Engineer: The target is a cupin domain-containing (S)-ureidoglycine aminohydrolase from Pseudomonadota: MTIQKFADVTTAELPSLDLPGIDALMKDFATQGTSGAPITFGMFRMSSGEPLAYDYEFDEYKLVLEGEIDVKDESGTTTTFTTGDVIQFAKGDKVVFSSASTGLAFYVAQR

The starting antibody Fv, with its heavy chain (HC) and light chain (LC) each numbered sequentially, is: VH: EVQLVESGGGLVQPGGSLRLSCAASGYTFTSYGMHWVRQAPGKGLEWVARVEPSSGSTSYNQKFKGRFTLSVDNSKNTAYLQMNSLRAEDTAVYYCARGVHDWWGQGTLVTVSS VL: DIQMTQSPSSLSASVGDRVTITCRSSQSVSAGSMFHQLHWYQQKPGKAPKLLIYTIKYLLSGVPSRFSGSGSGTDFTLTISSLQPEDFATYFCSQEYDGISTFGQGTKVEIK

Predicted complex (target, then binder):
């Protein structure tokens, strides 16, 4: 296994999810591991607009690098995550992402 | 109020060229991809190409690669479809549509006929 | 290269009927992945298409609740629970995969 560098991921241009009224950008940068235990990392930006509903079918962590990301769970509780905060998502979680302004996160997911 | 306005359609002879424009307003142009989709008379929808305005990155239906070029001018909030080496089967209404096609223009007719 | 096949190609129904249109993809759509998107559109004669449902099951704002979407893998369904006169139209599905969009051939719904 060779150490690899993925340069400048925090400033990379991210493609839009292209969803109606939703201002969200995301890119998977790399996937490694076997088909039974893959791991993917990428970048996600959530900005103000319509909220983004998402049904997790895998485990994931997001680390907020700048700004703020709001996450509403199935109970209706919204938690705001800011720079330095980590968000844990488990397979089966149903969440809604939003932001009052914009927030950028690095993520690692089992997929 | 989002608006997408296509222009540049018309009659052209086989082998000719035409440039279509899609002028966008009412939203942040660089926040959504821009697509071209065409519909031949009496037929279904056919995706042509997509451009990501923020990066200029493009994807094309393989059927049109090499003949059609999609670009953007972000200072004018406008996407362009340059169509070259046109054929009779390219006759269609050409729509621009943003994102997952949640907003469509009115379409512009391209007729390729001798 | 993904192919999308709709069934039926056309149908006739009465106001109040439940209508079901299916869309089959030649390649599996990963559930829960935002990179693989399946969408449904309505097109009335002489008009541009309108998005009804995005990402399999989410209704666009302003779309009546009689429309619903479901499915997974390669098989997807648009349902109109109680057909209305304004639902006379052609319906298309689409899939986006790896930056490429593909439309189904369409299903024409005629009101008796």
């Amino acid at each position: 296994m060779t150490i690899q560098k993925f340069a400048d991921v925090t400033t990379a241009e991210l493609p839009s999810l292209d969803l109606p009224g939703i201002d969200a950008l995301m890119k998977d940068f790399a996937t490694q591991g076997t088909s039974g235990a893959p791991i993917t990392f990428g970048m996600f930006r959530m900005s103000s607009g319509e909220p983004l509903a998402y049904d997790y079918e895998f485990d994931e962590y997001k680390l907020v690098l700048e700004g703020e990301i709001d996450v509403k769970d199935e109970s209706g509780t919204t938690t705001t995550f800011t720079t330095g905060d980590v968000i844990q998502f488990a397979k089966g979680d149903k969440v809604v992402f939003s932001s009052a302004s914009t927030g950028l996160a690095f993520y690692v997911a089992q997929r | 109020e989002v608006q997408l306005v296509e222009s540049g359609g018309g009659l052209v002879q086989p082998g000719g060229s035409l440039r279509l424009s899609c002028a966008a307003s009412g939203y942040t142009f660089t926040s959504y991809g821009m697509h071209w989709v065409r519909q031949a008379p009496g037929k279904g929808l056919e995706w042509v190409a997509r451009v990501e305005p923020s990066s200029g990155s493009t994807s094309y239906n393989q059927k049109f690669k090499g003949r059609f070029t999609l670009s953007v001018d972000n200072s004018k909030n406008t996407a362009y479809l340059q169509m070259n080496s046109l054929r009779a089967e390219d006759t269609a209404v050409y729509y621009c549509a943003r994102g997952v096609h949640d907003w469509w223009g009115q379409g512009t007719l391209v007729t390729v006929s001798s | 290269d993904i192919q999308m096949t709709q069934s039926p190609s056309s149908l006739s129904a009465s106001v109040g009927d439940r209508v079901t249109i299916t869309c089959r993809s030649s390649q599996s759509v990963s559930a829960g992945s935002m990179f693989h998107q399946l969408h449904w559109y309505q097109q009335k004669p002489g008009k541009a298409p309108k998005l009804l449902i995005y990402t399999i099951k989410y209704l666009l704002s302003g779309v009546p609740s009689r429309f619903s979407g479901s499915g997974s893998g390669t098989d997807f369904t648009l349902t109109i629970s109680s057909l209305q006169p304004e639902d006379f139209a052609t319906y298309f599905c689409s899939q986006e995969y790896d930056g490429i969009s593909t439309f189904g051939q369409g299903t024409k719904v005629e009101i008796k």

Analyst: All structures and binding effects here come from prediction, not laboratory measurement.

Engineer: How does HC Tyr32Phe/LC Leu60Lys compare with the starting template?

Analyst: It probably matches it, so the template stays. HC Phe32 trades tyrosine's hydrogen bond to the target's Gly21 backbone for packing against Gly21 and Ile22. LC Lys60 gives up leucine's contact with target Pro20. These changes may be minor, or may offset each other.

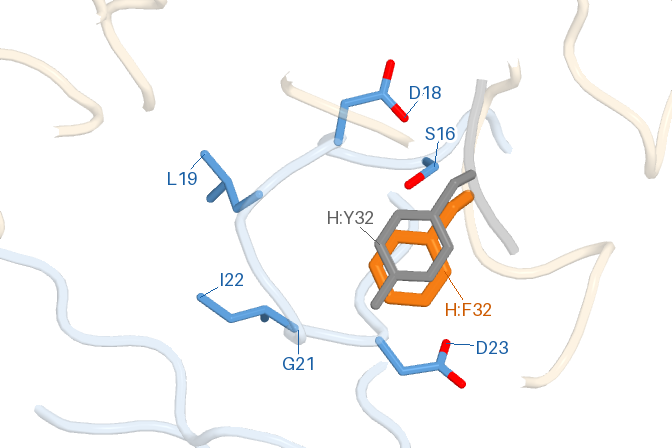
HC Tyr32Phe near target Gly21 and Ile22, with the old side chain gray, the new one orange and target residues blue. Here and below, any dashes link polar atoms that lie close in one sampled model; only those that persist from model to model count as bonds in the text.

Engineer: Could LC Met34Phe/Glu96Arg weaken the interaction?

Analyst: Unlikely; it should strengthen it, and this candidate becomes the template. In CDR-L1, Met34 packs against target Tyr54, while Phe34 also reaches the hydrophobic Leu17 and Met26. In CDR-L3, Glu96 puts a negative charge beside target Asp18. Arg96 forms a salt bridge there instead and hydrogen-bonds to the target backbone at Ser16 and Leu17. Either edit could explain the gain, which comes despite HC Tyr32 losing its hydrogen bond.

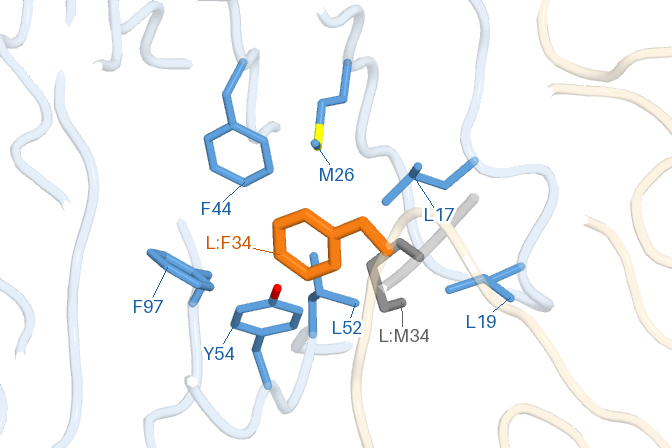
LC Met34Phe among target Leu17, Met26 and Tyr54.

Engineer: Does LC Gly32Leu/Tyr54Leu bind more tightly than the template?

Analyst: No, predicted binding is far weaker. In the template, LC Gly32 grazes target Tyr54, and the framework residue LC Tyr54 rests against target Pro20. The candidate has no reliable docked structure, so I can only speculate that one leucine crowds the interface or the other poorly replaces a ring.

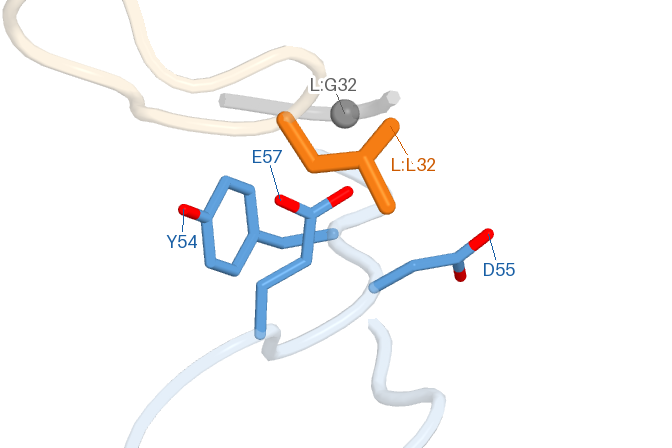
LC Gly32Leu with target Tyr54, Asp55 and Glu57.

Engineer: If we make LC Phe34Met/Tyr58Leu, do we lose affinity?

Analyst: Yes, predicted affinity falls. This removes the ring against target Leu17, Met26 and Tyr54, and the CDR-L2 ring against target Ala53. Reduced packing is plausible, but the placement is too uncertain to show new contacts.

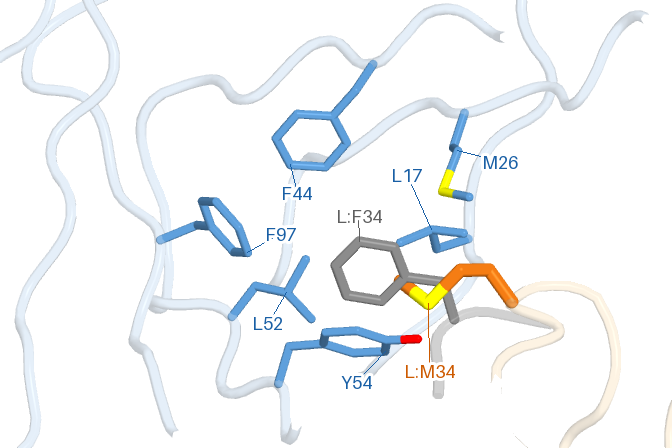
LC Phe34Met with target Leu17, Met26 and Tyr54.

Engineer: Would you expect HC Ser31Thr/LC Tyr54Phe to bind less well?

Analyst: No, I expect better binding, and both edits join the template. HC Thr31 brushes target Ser16, as serine does, and also Asp23. LC Phe54 still packs against target Pro20, so the hydroxyl seems dispensable. Elsewhere, HC Tyr32 recovers its hydrogen bond to target Gly21, and HC Glu52 gains one to the Ser16 backbone. The benefit may therefore be indirect.

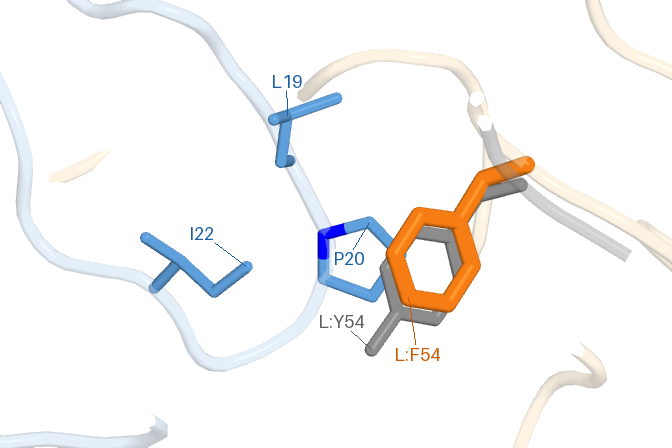
LC Tyr54Phe beside target Leu19, Pro20 and Ile22.

Engineer: How does LC Ser30Thr compare with the template?

Analyst: It probably underperforms. LC Ser30 hydrogen-bonds to target Glu57, whereas threonine finds no lasting partner, and the bond from HC Glu52 to target Ser16 also goes. Threonine keeps a hydroxyl, but its extra methyl may shift how the loop sits.

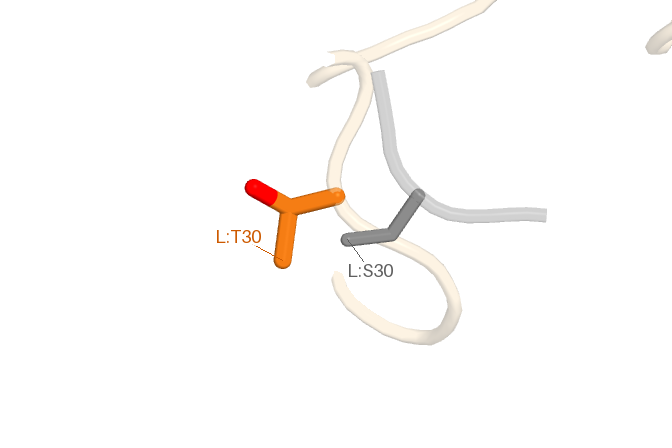
LC Ser30Thr, with the old binder overlaid on the new pose and no target residue near enough to draw.

Engineer: Could LC Phe34Met/Arg96Glu weaken the interaction?

Analyst: Yes, it likely does. LC Met34 keeps the packing against target Met26 and Tyr54, even adding a backbone hydrogen bond to the latter. LC Glu96, however, loses arginine's salt bridge to target Asp18 and its bonds to Ser16 and Leu17. HC His35, Glu52 and Ser55 also lose contacts along that loop. This points toward the arginine, though the edits aren't separated.

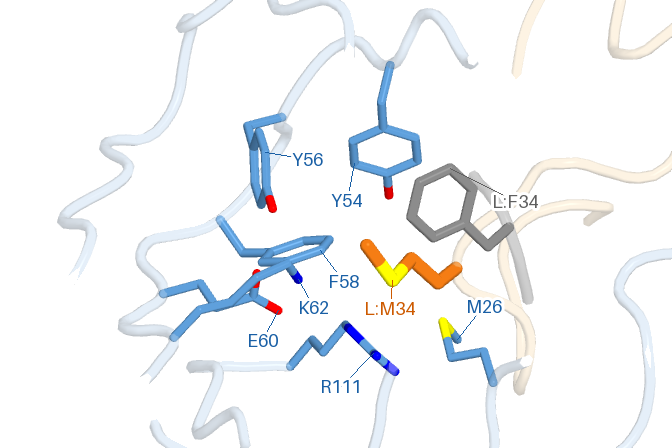
LC Phe34Met with target Met26, Tyr54 and Tyr56.

Engineer: Does LC Gly99Thr bind more tightly than the template?

Analyst: Yes, much more tightly by prediction, and it is carried forward. Glycine at this CDR-L3 position has no consistent contact, while threonine packs against target Pro15. HC Thr31, LC Phe35 and LC Thr55 gain packing against target Asp23, Asp28 and Leu19, respectively, and HC Glu52 no longer lies close to the like-charged Asp18. The added side chain may fill a gap and settle the whole interface.

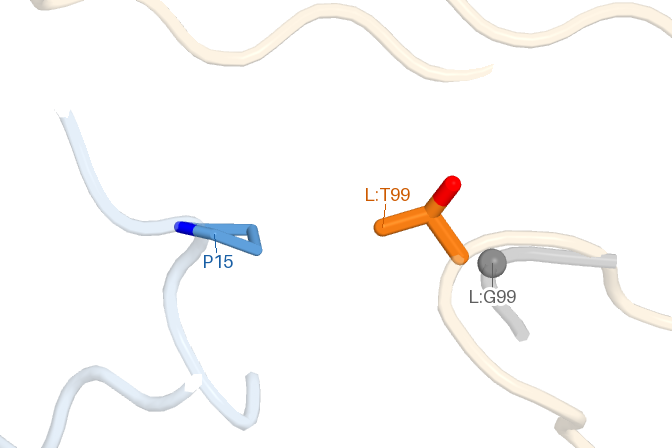
LC Gly99Thr beside target Pro15.

Engineer: If we make HC Asp102Glu/LC Arg96Glu, do we lose affinity?

Analyst: Yes, predicted affinity falls steeply. HC Glu102 touches target Pro20 just as aspartate does. LC Glu96 replaces the salt bridge and backbone bonds with a negative charge next to target Asp18, making repulsion the likelier cause. HC Val100 and LC Thr55 also lose their packing against target Leu19, despite some new packing elsewhere.

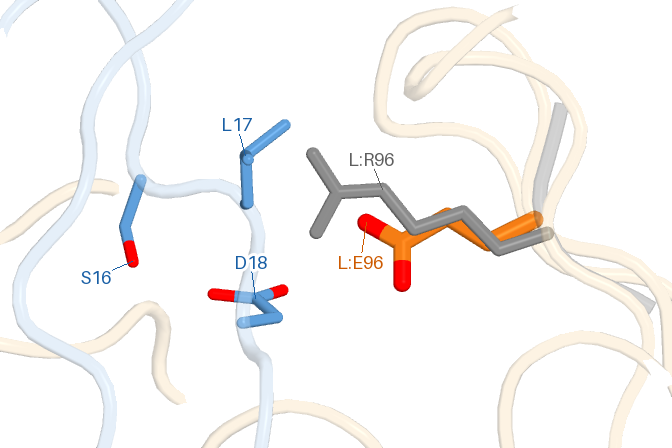
LC Arg96Glu near target Ser16, Leu17 and Asp18.

Engineer: Would you expect HC Gly99Arg/LC Phe54Glu to bind less well?

Analyst: Yes, I expect far weaker binding, and no dependable pose emerges. HC Gly99 in CDR-H3 lies just within reach of target Asp18, where arginine suits the charge but may not fit. LC Glu54 puts a carboxylate in place of the ring against target Pro20. Either could be responsible.

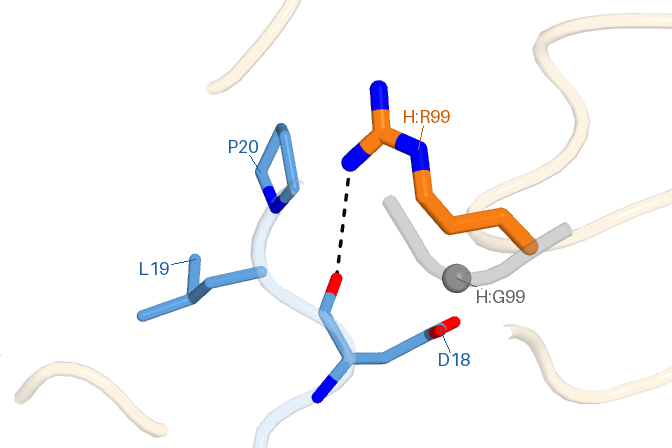
HC Gly99Arg with target Asp18, Leu19 and Pro20.

Engineer: How does HC Glu52Leu compare with the template?

Analyst: It probably underperforms by a wide margin. In CDR-H2, Glu52 packs against target Pro15 and hydrogen-bonds to the Ser16 backbone. Leucine's side chain cannot make that bond and only skims Ser16. HC Thr31 and Arg50 lose their bonds to the same residue, suggesting that glutamate supports a polar network.

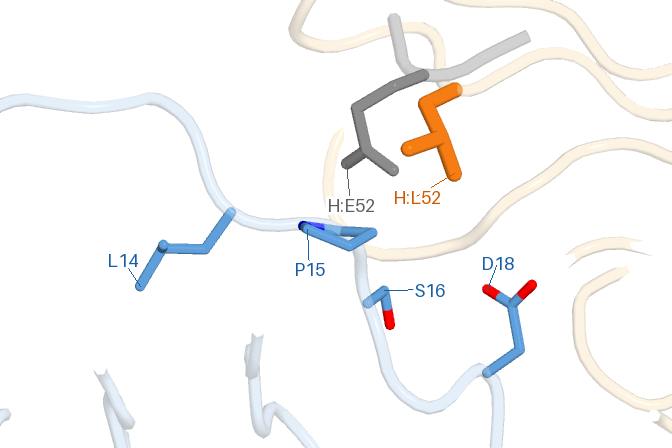
HC Glu52Leu near target Pro15, Ser16 and Asp18.

Engineer: Could HC Tyr32Ser/Val100Phe weaken the interaction?

Analyst: Yes, it likely weakens it greatly. HC Ser32 loses tyrosine's packing against target Asp18 and its bond to Gly21. HC Phe100 extends valine's packing to target Pro20, but loses the backbone-to-backbone hydrogen bond with Asp18. HC Thr31 loses contacts too. The extra bulk may displace the target loop, or serine may leave it unsupported.

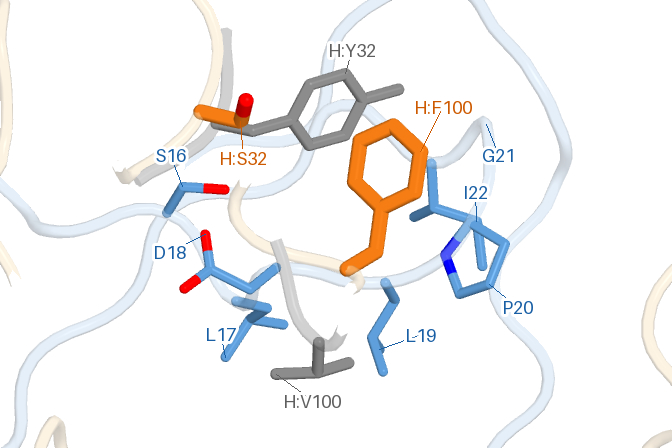
HC Val100Phe and Tyr32Ser along target Ser16 to Ile22.

Engineer: Does HC Arg50Asn/LC Arg96Lys bind more tightly than the template?

Analyst: No, modelled binding is far weaker. HC Asn50 loses arginine's salt bridge to target Asp18 and its bond to Ser16. LC Lys96 keeps a salt bridge and the bond to target Leu17, but not the Ser16 bond or the packing. LC Thr99 also leaves target Pro15. One remaining lysine apparently cannot replace two arginines, each able to donate several hydrogen bonds.

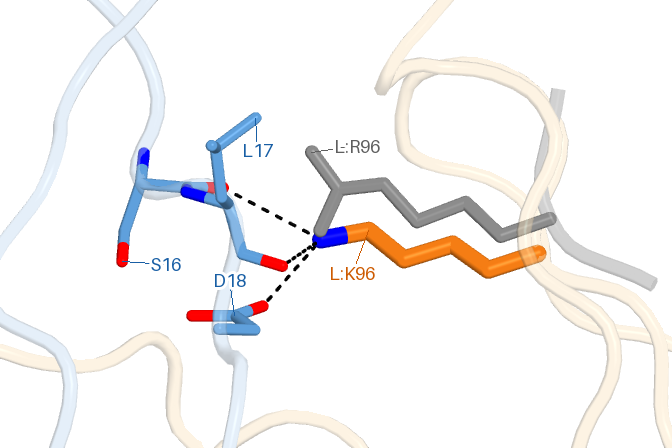
LC Arg96Lys near target Ser16, Leu17 and Asp18.

Engineer: If we make HC Glu52Asp/Gly99Ser, do we lose affinity?

Analyst: Yes, predicted affinity drops sharply. HC Asp52 keeps the charge but only grazes target Leu14, losing the Pro15 and Ser16 contacts. HC Ser99 presses closer to target Asp18 than glycine, while HC Thr31 and Tyr32 lose hydrogen bonds. Together with the leucine result, this suggests HC position 52 needs both reach and polarity, though the serine may contribute.

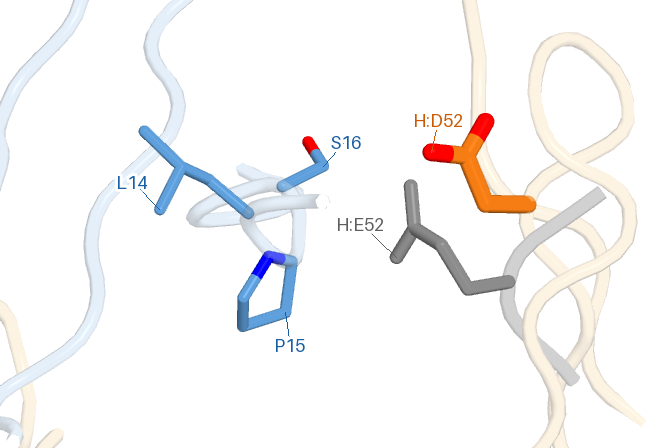
HC Glu52Asp near target Leu14, Pro15 and Ser16.

Engineer: Would you expect HC Tyr32His to bind less well?

Analyst: No, I expect comparable binding, and the template stays. Histidine still packs against target Asp18, and exchanges the Gly21 hydrogen bond for bonds to the Leu19 and Ile22 backbone. As with phenylalanine earlier, another ring seems acceptable in this CDR-H1 position.

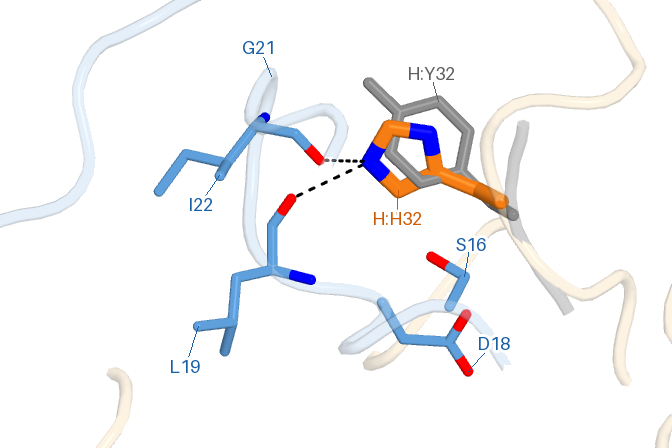
HC Tyr32His with target Asp18, Leu19, Gly21 and Ile22.

Engineer: Which design is best overall?

Analyst: The one carrying HC Ser31Thr and LC Met34Phe/Tyr54Phe/Glu96Arg/Gly99Thr. It has a confidently modelled interface and is predicted to bind far better than the start: VH: EVQLVESGGGLVQPGGSLRLSCAASGYTFTTYGMHWVRQAPGKGLEWVARVEPSSGSTSYNQKFKGRFTLSVDNSKNTAYLQMNSLRAEDTAVYYCARGVHDWWGQGTLVTVSS VL: DIQMTQSPSSLSASVGDRVTITCRSSQSVSAGSFFHQLHWYQQKPGKAPKLLIFTIKYLLSGVPSRFSGSGSGTDFTLTISSLQPEDFATYFCSQRYDTISTFGQGTKVEIK

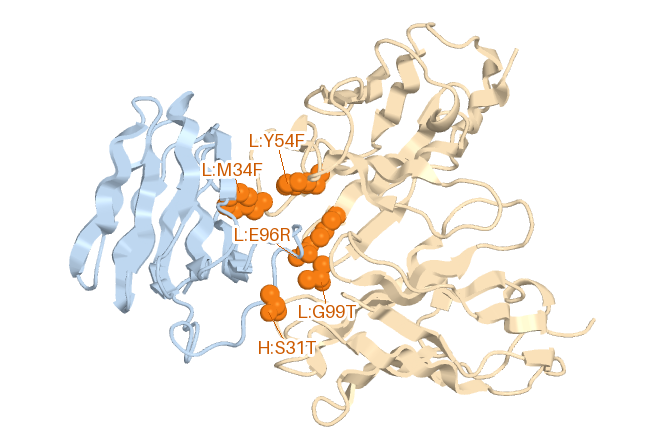
The final complex, with the target pale blue, the binder pale orange and side chains that differ from the start as orange spheres.

Engineer: What does this target want from a binder?

Analyst: The predictions favor a close grip on its loop from Pro15 to Gly21, centered on Asp18. HC Arg50 and LC Arg96 supply positive charge and bonds to the loop's backbone, supported by HC His35 and the backbones of HC Gly33 and Val100. The long, polar HC Glu52 reaches target Ser16, and the small LC Thr99 packs against Pro15.

Around that core, they favor rings at HC position 32, at LC Phe54 against target Pro20, and at LC Phe34 against target Leu17, Met26 and Tyr54, although that evidence comes mostly from paired edits.

They disfavor an acid at LC position 96, leucine or aspartate at HC position 52, and threonine at LC position 30. Larger side chains at HC Gly99, HC Val100 and LC Gly32 also look risky, but each appears only alongside another edit.